The starting design was a 65-residue minibinder modelled against the hydrogenase maturation factor HypA from a Marinimicrobia bacterium.

Target sequence: MHELQIAQNIITIINEELEKNNRTEKVRDVVFVAGRMRAIIPETLTFSFDVQKKEHRQLSDANLTIREVDIIIQCRDCGAQHSIDEPTFHCKKCLSTNIEIKSGNELYVDCVELFDGNEEKG

Starting binder: NKKIIIPLRKFASKGSKGAKKMTRKQLEKVLNQLIELALEVRGKDPKKMRIIFRLLDQVEELMSQ

A model of the two together, with the target as the first chain:
């Protein structure tokens, strides 16, 4: 998945949700959750979002906050859980390759924070 | 200082409802913006130039689909 396309997907999801909820406020912050298995470069995604948001009135002043989620594996043989940085998919405790991936594949918009009219003036 | 938070938990993958292909017009707009930024950054910020080149490669790949 390209960071360019992900940024557009984020914008589309938010615009559709704001329309669905009849919200016309501008977006202040977007919280995006990215699992480390997705190999997304946060600076590239943020840069792409900052470029593309300018064509969208409600998002033109929005800040993108990226929350990264570690890769966690669970051994099916001994039950141990491990956080991994690199593709070494074996149990550190019992050396089994019989593992389950528990997290690190996330790719979703968690929430948006809107500007309030009072916030703009206060 | 009131905050309005809308929970979404909407997936941004290719298979999600919001995962439509960028149109040629959208890609051309982004291309022009990236070229302008590259000219401003040229010789000044190598980290930003690497990001811009990565995105230009993505524009080219998406346009070729």
């Amino acid at each position: 998945m390209h960071e360019l396309q992900i940024a557009q997907n984020i914008i589309t999801i938010i615009n559709e949700e704001l329309e669905k909820n009849n919200r016309t406020e501008k977006v202040r912050d977007v919280v995006f959750v990215a699992g480390r298995m997705r190999a997304i470069i946060p600076e590239t995604l943020t840069f792409s979002f900052d470029v593309q948001k300018k064509e969208h009135r409600q998002l033109s002043d929005a800040n993108l906050t990226i929350r990264e989620v570690d890769i966690i594996i669970q051994c099916r043989d001994c039950g141990a859980q491990h956080s991994i940085d690199e593709p070494t998919f074996h149990c550190k405790k019992c050396l089994s390759t019989n593992i389950e991936i528990k997290s690190g594949n996330e790719l979703y918009v968690d929430c948006v924070e809107l500007f309030d009219g009072n916030e703009e003036k206060g | 200082n009131k905050k309005i938070i809308i929970p979404l938990r909407k997936f941004a993958s290719k298979g999600s409802k919001g995962a439509k292909k960028m149109t040629r017009k959208q890609l051309e707009k982004v291309l022009n913006q990236l070229i302008e930024l590259a000219l401003e950054v040229r010789g000044k910020d190598p980290k930003k130039m690497r990001i811009i080149f990565r995105l230009l490669d993505q524009v080219e790949e998406l346009m070729s689909q």

The binder's extended N-terminal segment, roughly positions 4 to 12, paired backbone to backbone with the target strand spanning L107 to L114. Its two helices lay against target L4, T44, F47 and V51, and the intervening loop touched target Q5.

All structures and binding effects described here came from computation, and none was measured. Each variant was built on the best design so far, called the reference, and compared with it.

## Variant 1

This variant changed I to V at position 4, L to F at position 27 and I to F at position 52. The predicted result was much weaker binding. Binder I4 had rested on target L114, and binder I52 on target F47, while binder L27 only grazed the target. No reliable pose emerged to explain the loss.

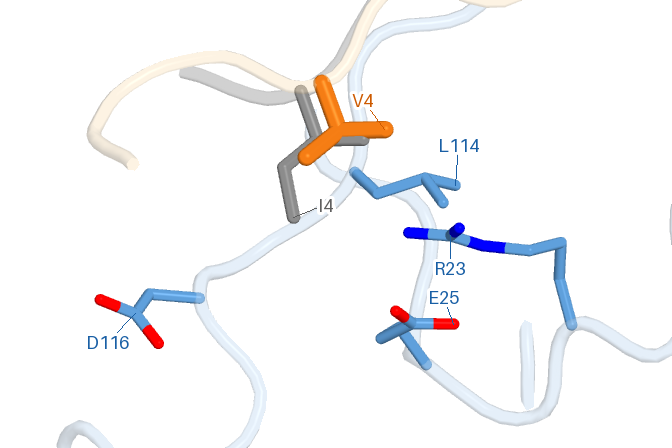
I to V at position 4 near target L114 and D116, with the old side chain gray, the new one orange and target residues blue. In every panel, a dashed line is a polar contact in that particular model; the text goes by what most predictions agree on, which may be fewer bonds.

## Variant 2

The variant with R to A at position 9, Q to D at position 26 and E to K at position 61 was expected to bind less avidly. Binder R9 had formed a salt bridge with target D110, and binder E61 a hydrogen bond with target H2. Losing these may have mattered, but the pose was too uncertain to tell.

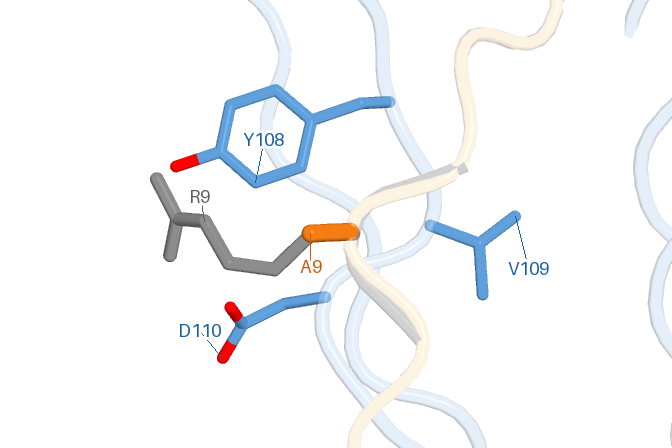
R to A at position 9, with target Y108, V109 and D110.

## Variant 3

Introducing A to V at position 19, K to R at position 20 and I to H at position 51 raised predicted affinity. In the binder's loop, the larger V19 reached target Q5, and R20 formed a salt bridge with target E16. Binder H51 kept its predecessor's packing on target E43 and F47. Better loop anchoring may have helped, and all three substitutions entered the reference.

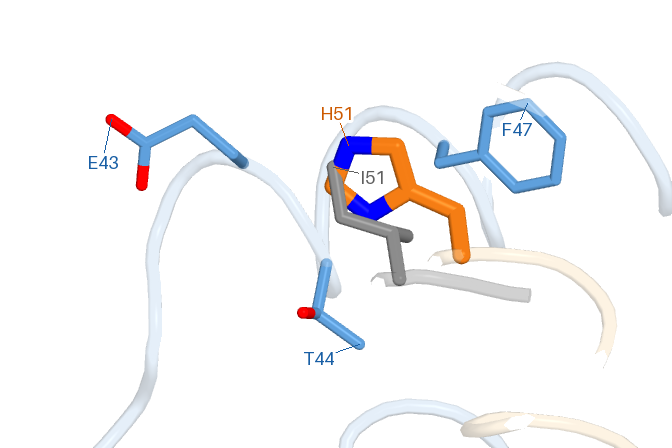
I to H at position 51, with target E43, T44 and F47.

## Variant 4

Changing L to K at position 8 and R to M at position 20 seemed to hurt binding in the model. Binder L8 had packed on target E17 and V109, whereas lysine shifted to target Y108. Backbone bonds to target D110, V112 and L114 disappeared, suggesting that a charge at this partly hydrophobic site disturbed strand pairing. Binder M20 also lost the bridge to target E16.

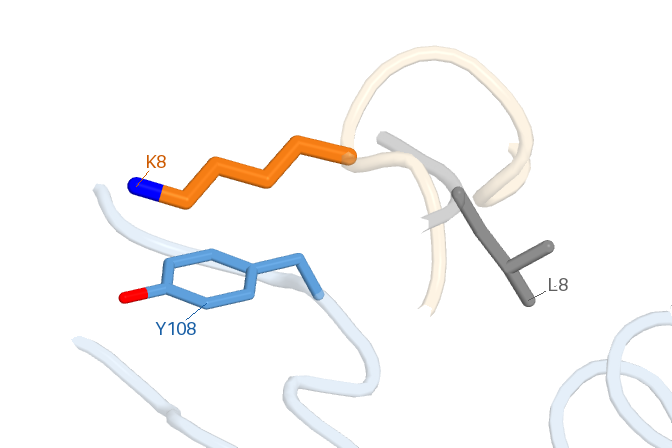
L to K at position 8 near target Y108, with the old binder overlaid on the new pose.

## Variant 5

The prediction for L to V at position 8, F to P at position 11 and V to A at position 30 was weaker binding. Binder V8 preserved its main contacts, but P11 gave up broad packing around target I13 and Y108, and binder A30 withdrew from target L4 and Q52. Proline lacks a backbone NH and may have strained the strand.

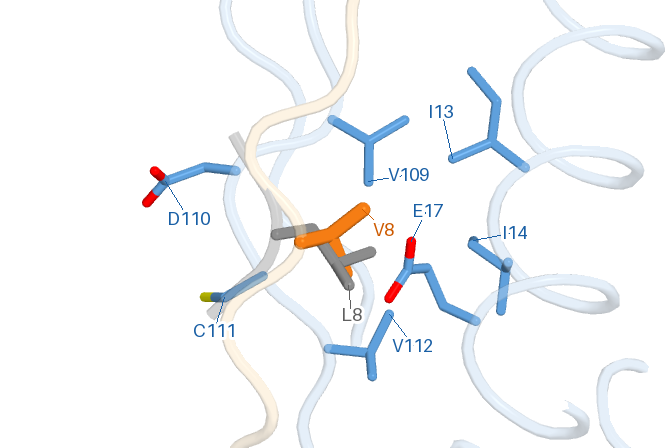
L to V at position 8, with target E17, V109, C111 and V112.

## Variant 6

Next came I to V at position 6, R to Q at position 20 and R to L at position 54. Predicted binding was about the same, and the reference stayed. Binder V6 still packed on target V112 and L114. Binder Q20 lost the bridge to target E16 and binder L54 the hydrogen bond to target T44, so those contacts were perhaps dispensable, or offset by extra packing from binder L8.

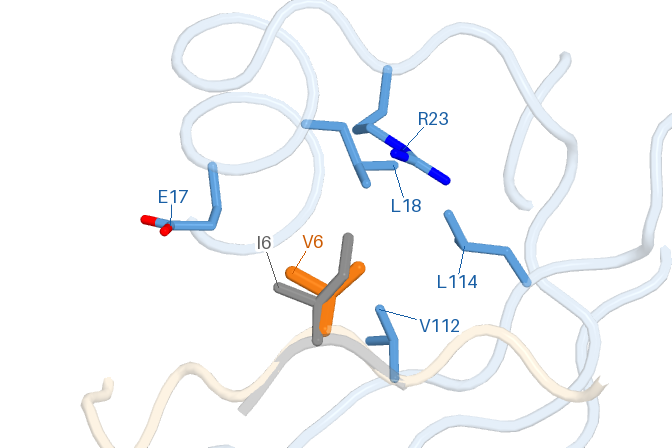
I to V at position 6, with target R23, V112 and L114.

## Variant 7

The variant carrying I to V at position 5, L to W at position 37 and L to S at position 55 was expected to bind far less avidly. Binder I5 had touched target C111 and E113, and both leucines had packed on target F47. Tryptophan could have crowded that ring and serine left it uncovered, though no trustworthy pose was available to check.

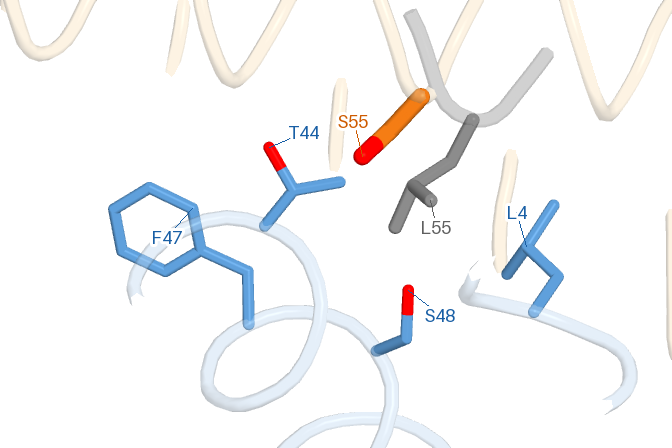
L to S at position 55, with target L4, T44, F47 and S48.

## Variant 8

Introducing F to S at position 11, K to P at position 14 and Q to M at position 33 increased predicted affinity, and all three were kept. Binder S11 shed phenylalanine's extensive packing, and P14 only brushed the target. Yet binder A12 regained contact with target N9 and F32, and binder S13 hydrogen-bonded to target R38. Binder M33 traded a hydrogen bond to target V51 for added packing on target E55. The loop may have settled better, making the large ring unnecessary.

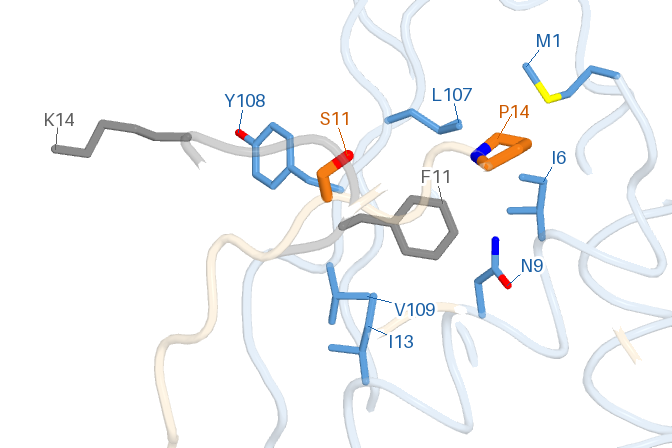
F to S at position 11 and K to P at position 14, with target I6, N9, I13, L107 and Y108.

## Variant 9

Changing K to D at position 10 and E to Q at position 61 appeared to hurt modelled binding severely. Binder K10 had packed on target I13 and bonded to the backbone of target V109, but aspartate held no stable contact. Binder Q61 still hydrogen-bonded to target H2. A short acidic side chain probably suited the I13 surface poorly.

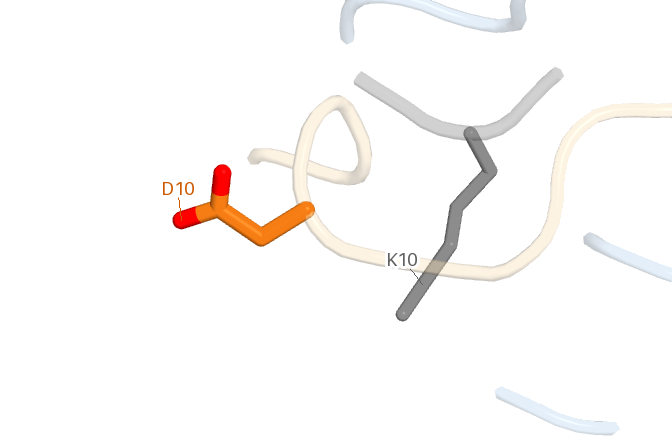
K to D at position 10, with the old binder overlaid on the new pose and no target residue near enough to draw.

## Variant 10

The forecast for K to N at position 21, L to F at position 62 and Q to N at position 65 was weaker binding. Neither asparagine made appreciable contact. Binder L62 had packed on target H2, whereas phenylalanine lay on target L4 and Q5. That shift may have been costly, but the contacts gave no clear explanation.

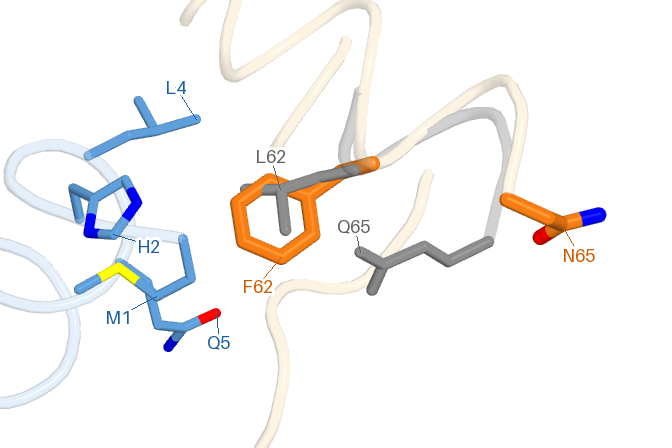
L to F at position 62 and Q to N at position 65, with target H2, L4 and Q5.

## Variant 11

This variant combined K to D at position 3, K to L at position 10 and E to L at position 61. Predicted binding fell steeply. Binder D3 lost lysine's packing on target E113, plausibly through charge repulsion, and binder L61 could not hydrogen-bond to target H2. Binder L10 retained contact with target I13 and V109, making it a less obvious cause.

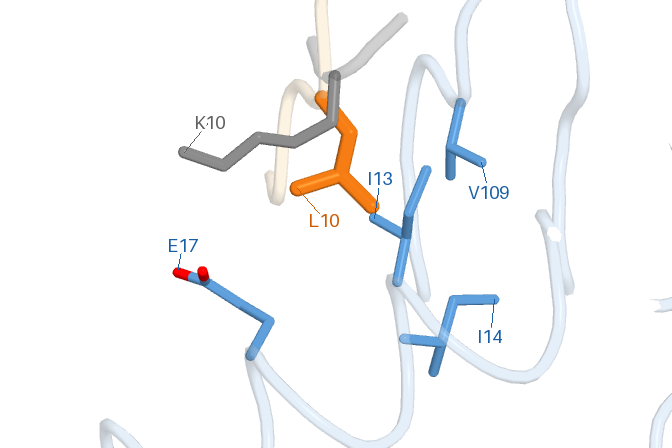
K to L at position 10, with target I13, E17 and V109.

## Variant 12

The variant with I to R at position 4, R to W at position 9 and M to S at position 22 was expected to bind much less avidly. Binder R4 gained salt bridges with target E113 and E119 but approached the positive target R28. Binder W9 lost both the salt bridge and the backbone bond to target D110. Binder S22 hydrogen-bonded to target Q8 but surrendered methionine's packing on target L4, Q5 and Q8. The new charge pairs apparently could not compensate.

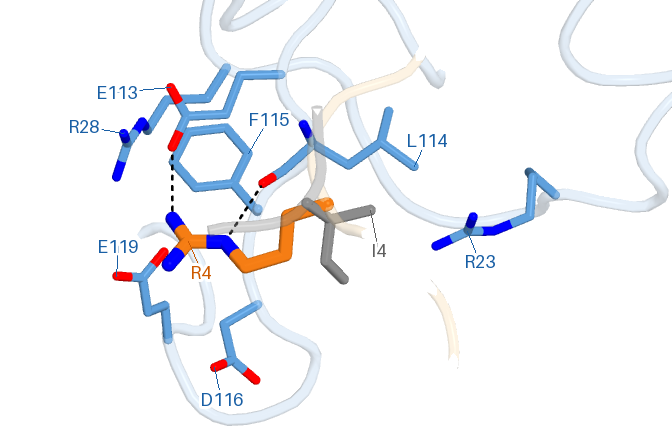
I to R at position 4, with target R28, E113, L114, D116 and E119.

## Variant 13

Introducing L to V at position 8, R to N at position 9 and S to E at position 13 lowered predicted affinity. Binder V8 and N9 preserved strand pairing, although the bridge to target D110 vanished. Binder E13 replaced serine's hydrogen bond to target R38 with a salt bridge. These seemingly reasonable contacts left the decline unexplained.

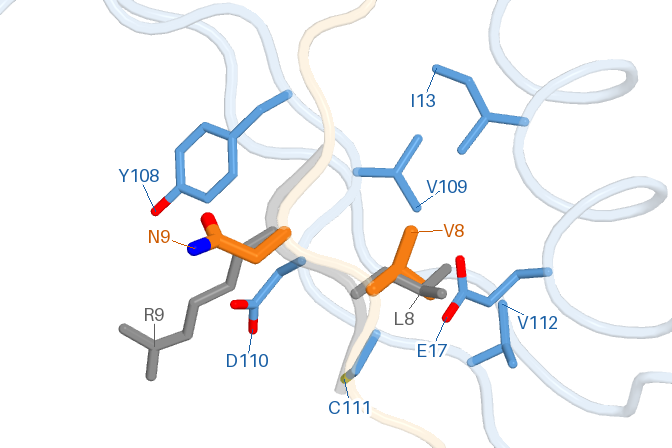
L to V at position 8 and R to N at position 9, with target E17, V109, D110 and C111.

## Variant 14

Changing R to N at position 9 and H to L at position 51 seemed to help modelled binding, and both were carried forward. Binder N9 again kept the backbone bonds without the bridge to target D110, so that bridge was not essential. Binder L51 lost histidine's hydrogen bond to target T44 but offered a nonpolar surface that plausibly suited target F47. Nearby, binder K47 gained a salt bridge with target E43.

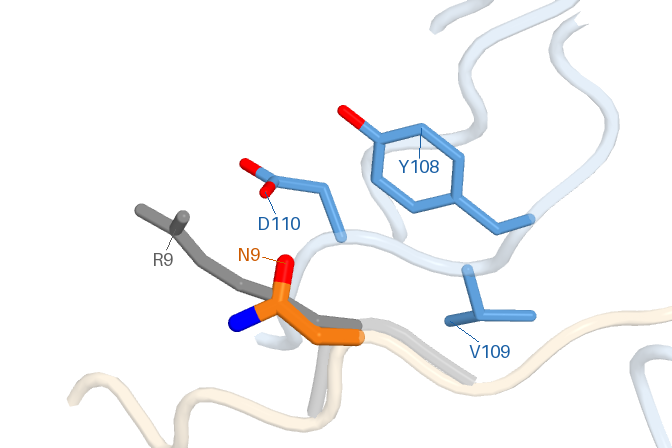
R to N at position 9, with target Y108, V109 and D110.

## Variant 15

The prediction for K to R at position 3, L to V at position 8 and N to K at position 9 was stronger binding, and this became the reference. Binder R3 formed a salt bridge with target E113, and binder K9 restored one with target D110. Binder V8 let go of target I13 and I14 but stayed on the strand. Since valine had also appeared in variants predicted to bind worse, charge matching seemed the likelier explanation.

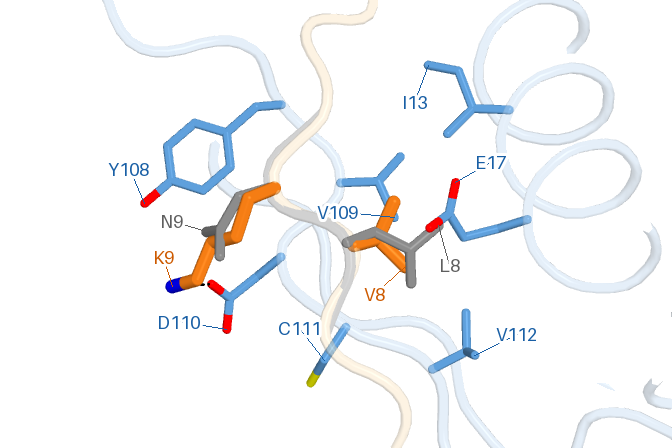
L to V at position 8 and N to K at position 9, with target E17, V109, D110 and V112.

## Variant 16

This variant changed V to I at position 8, A to L at position 12 and R to F at position 20. The predicted result was reduced binding. All three touched more of the target, with binder L12 reaching target I6 and I13, and binder F20 lying on target Q8, N9 and T12. However, binder P14 and V19 lost their packing, suggesting that the added bulk displaced the loop.

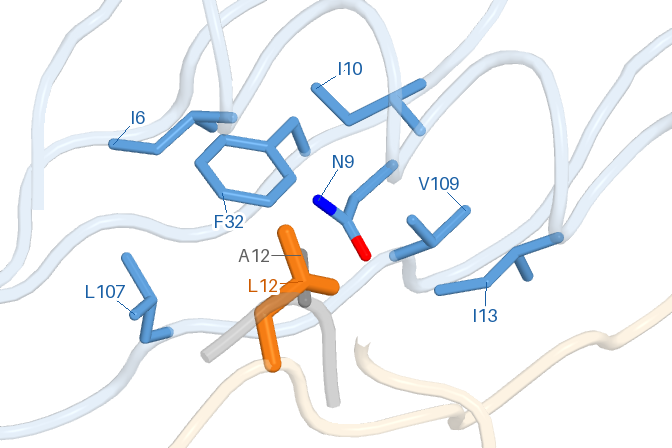
A to L at position 12, with target I6, N9, I13, F32 and L107.

## The final design

Variant 15 was the best overall, with a confidently modelled interface and far better predicted binding than the start. It carried the new binder residues R3, V8, K9, S11, P14, V19, R20, M33 and L51.

Final binder: NKRIIIPVKKSASPGSKGVRKMTRKQLEKVLNMLIELALEVRGKDPKKMRLIFRLLDQVEELMSQ

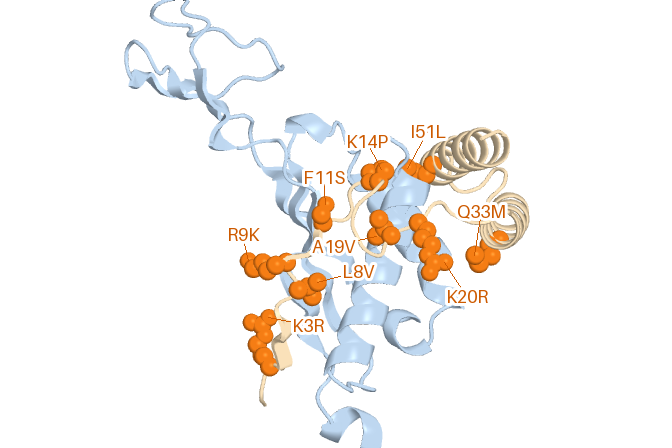
The whole final complex, with the target pale blue, the binder pale orange and side chains differing from the start as orange spheres.

## What this target wants

Because substitutions came in groups, individual preferences remained inferences. The predictions favored intact backbone pairing with target L107 to L114, supported by aliphatic side chains at binder positions 4, 5, 6 and 8. They also favored positive residues at binder positions 3 and 9, facing target E113 and D110, and retention of binder K10 against target I13.

In the loop, the favored combination was small residues at binder positions 11 to 13, with binder M22 covering target L4, Q5 and Q8. On the helices, it was aliphatic residues at binder positions 37, 51, 52 and 55 around target F47, with binder Q58 and E61 hydrogen-bonding to the target's N-terminus.

The predictions disfavored variants with acids at binder positions 3, 10 or 13, positive charges at 4 or 8, proline at 11, or extra bulk at 12 or beside target F47. Additional contacts alone did not ensure better predicted binding.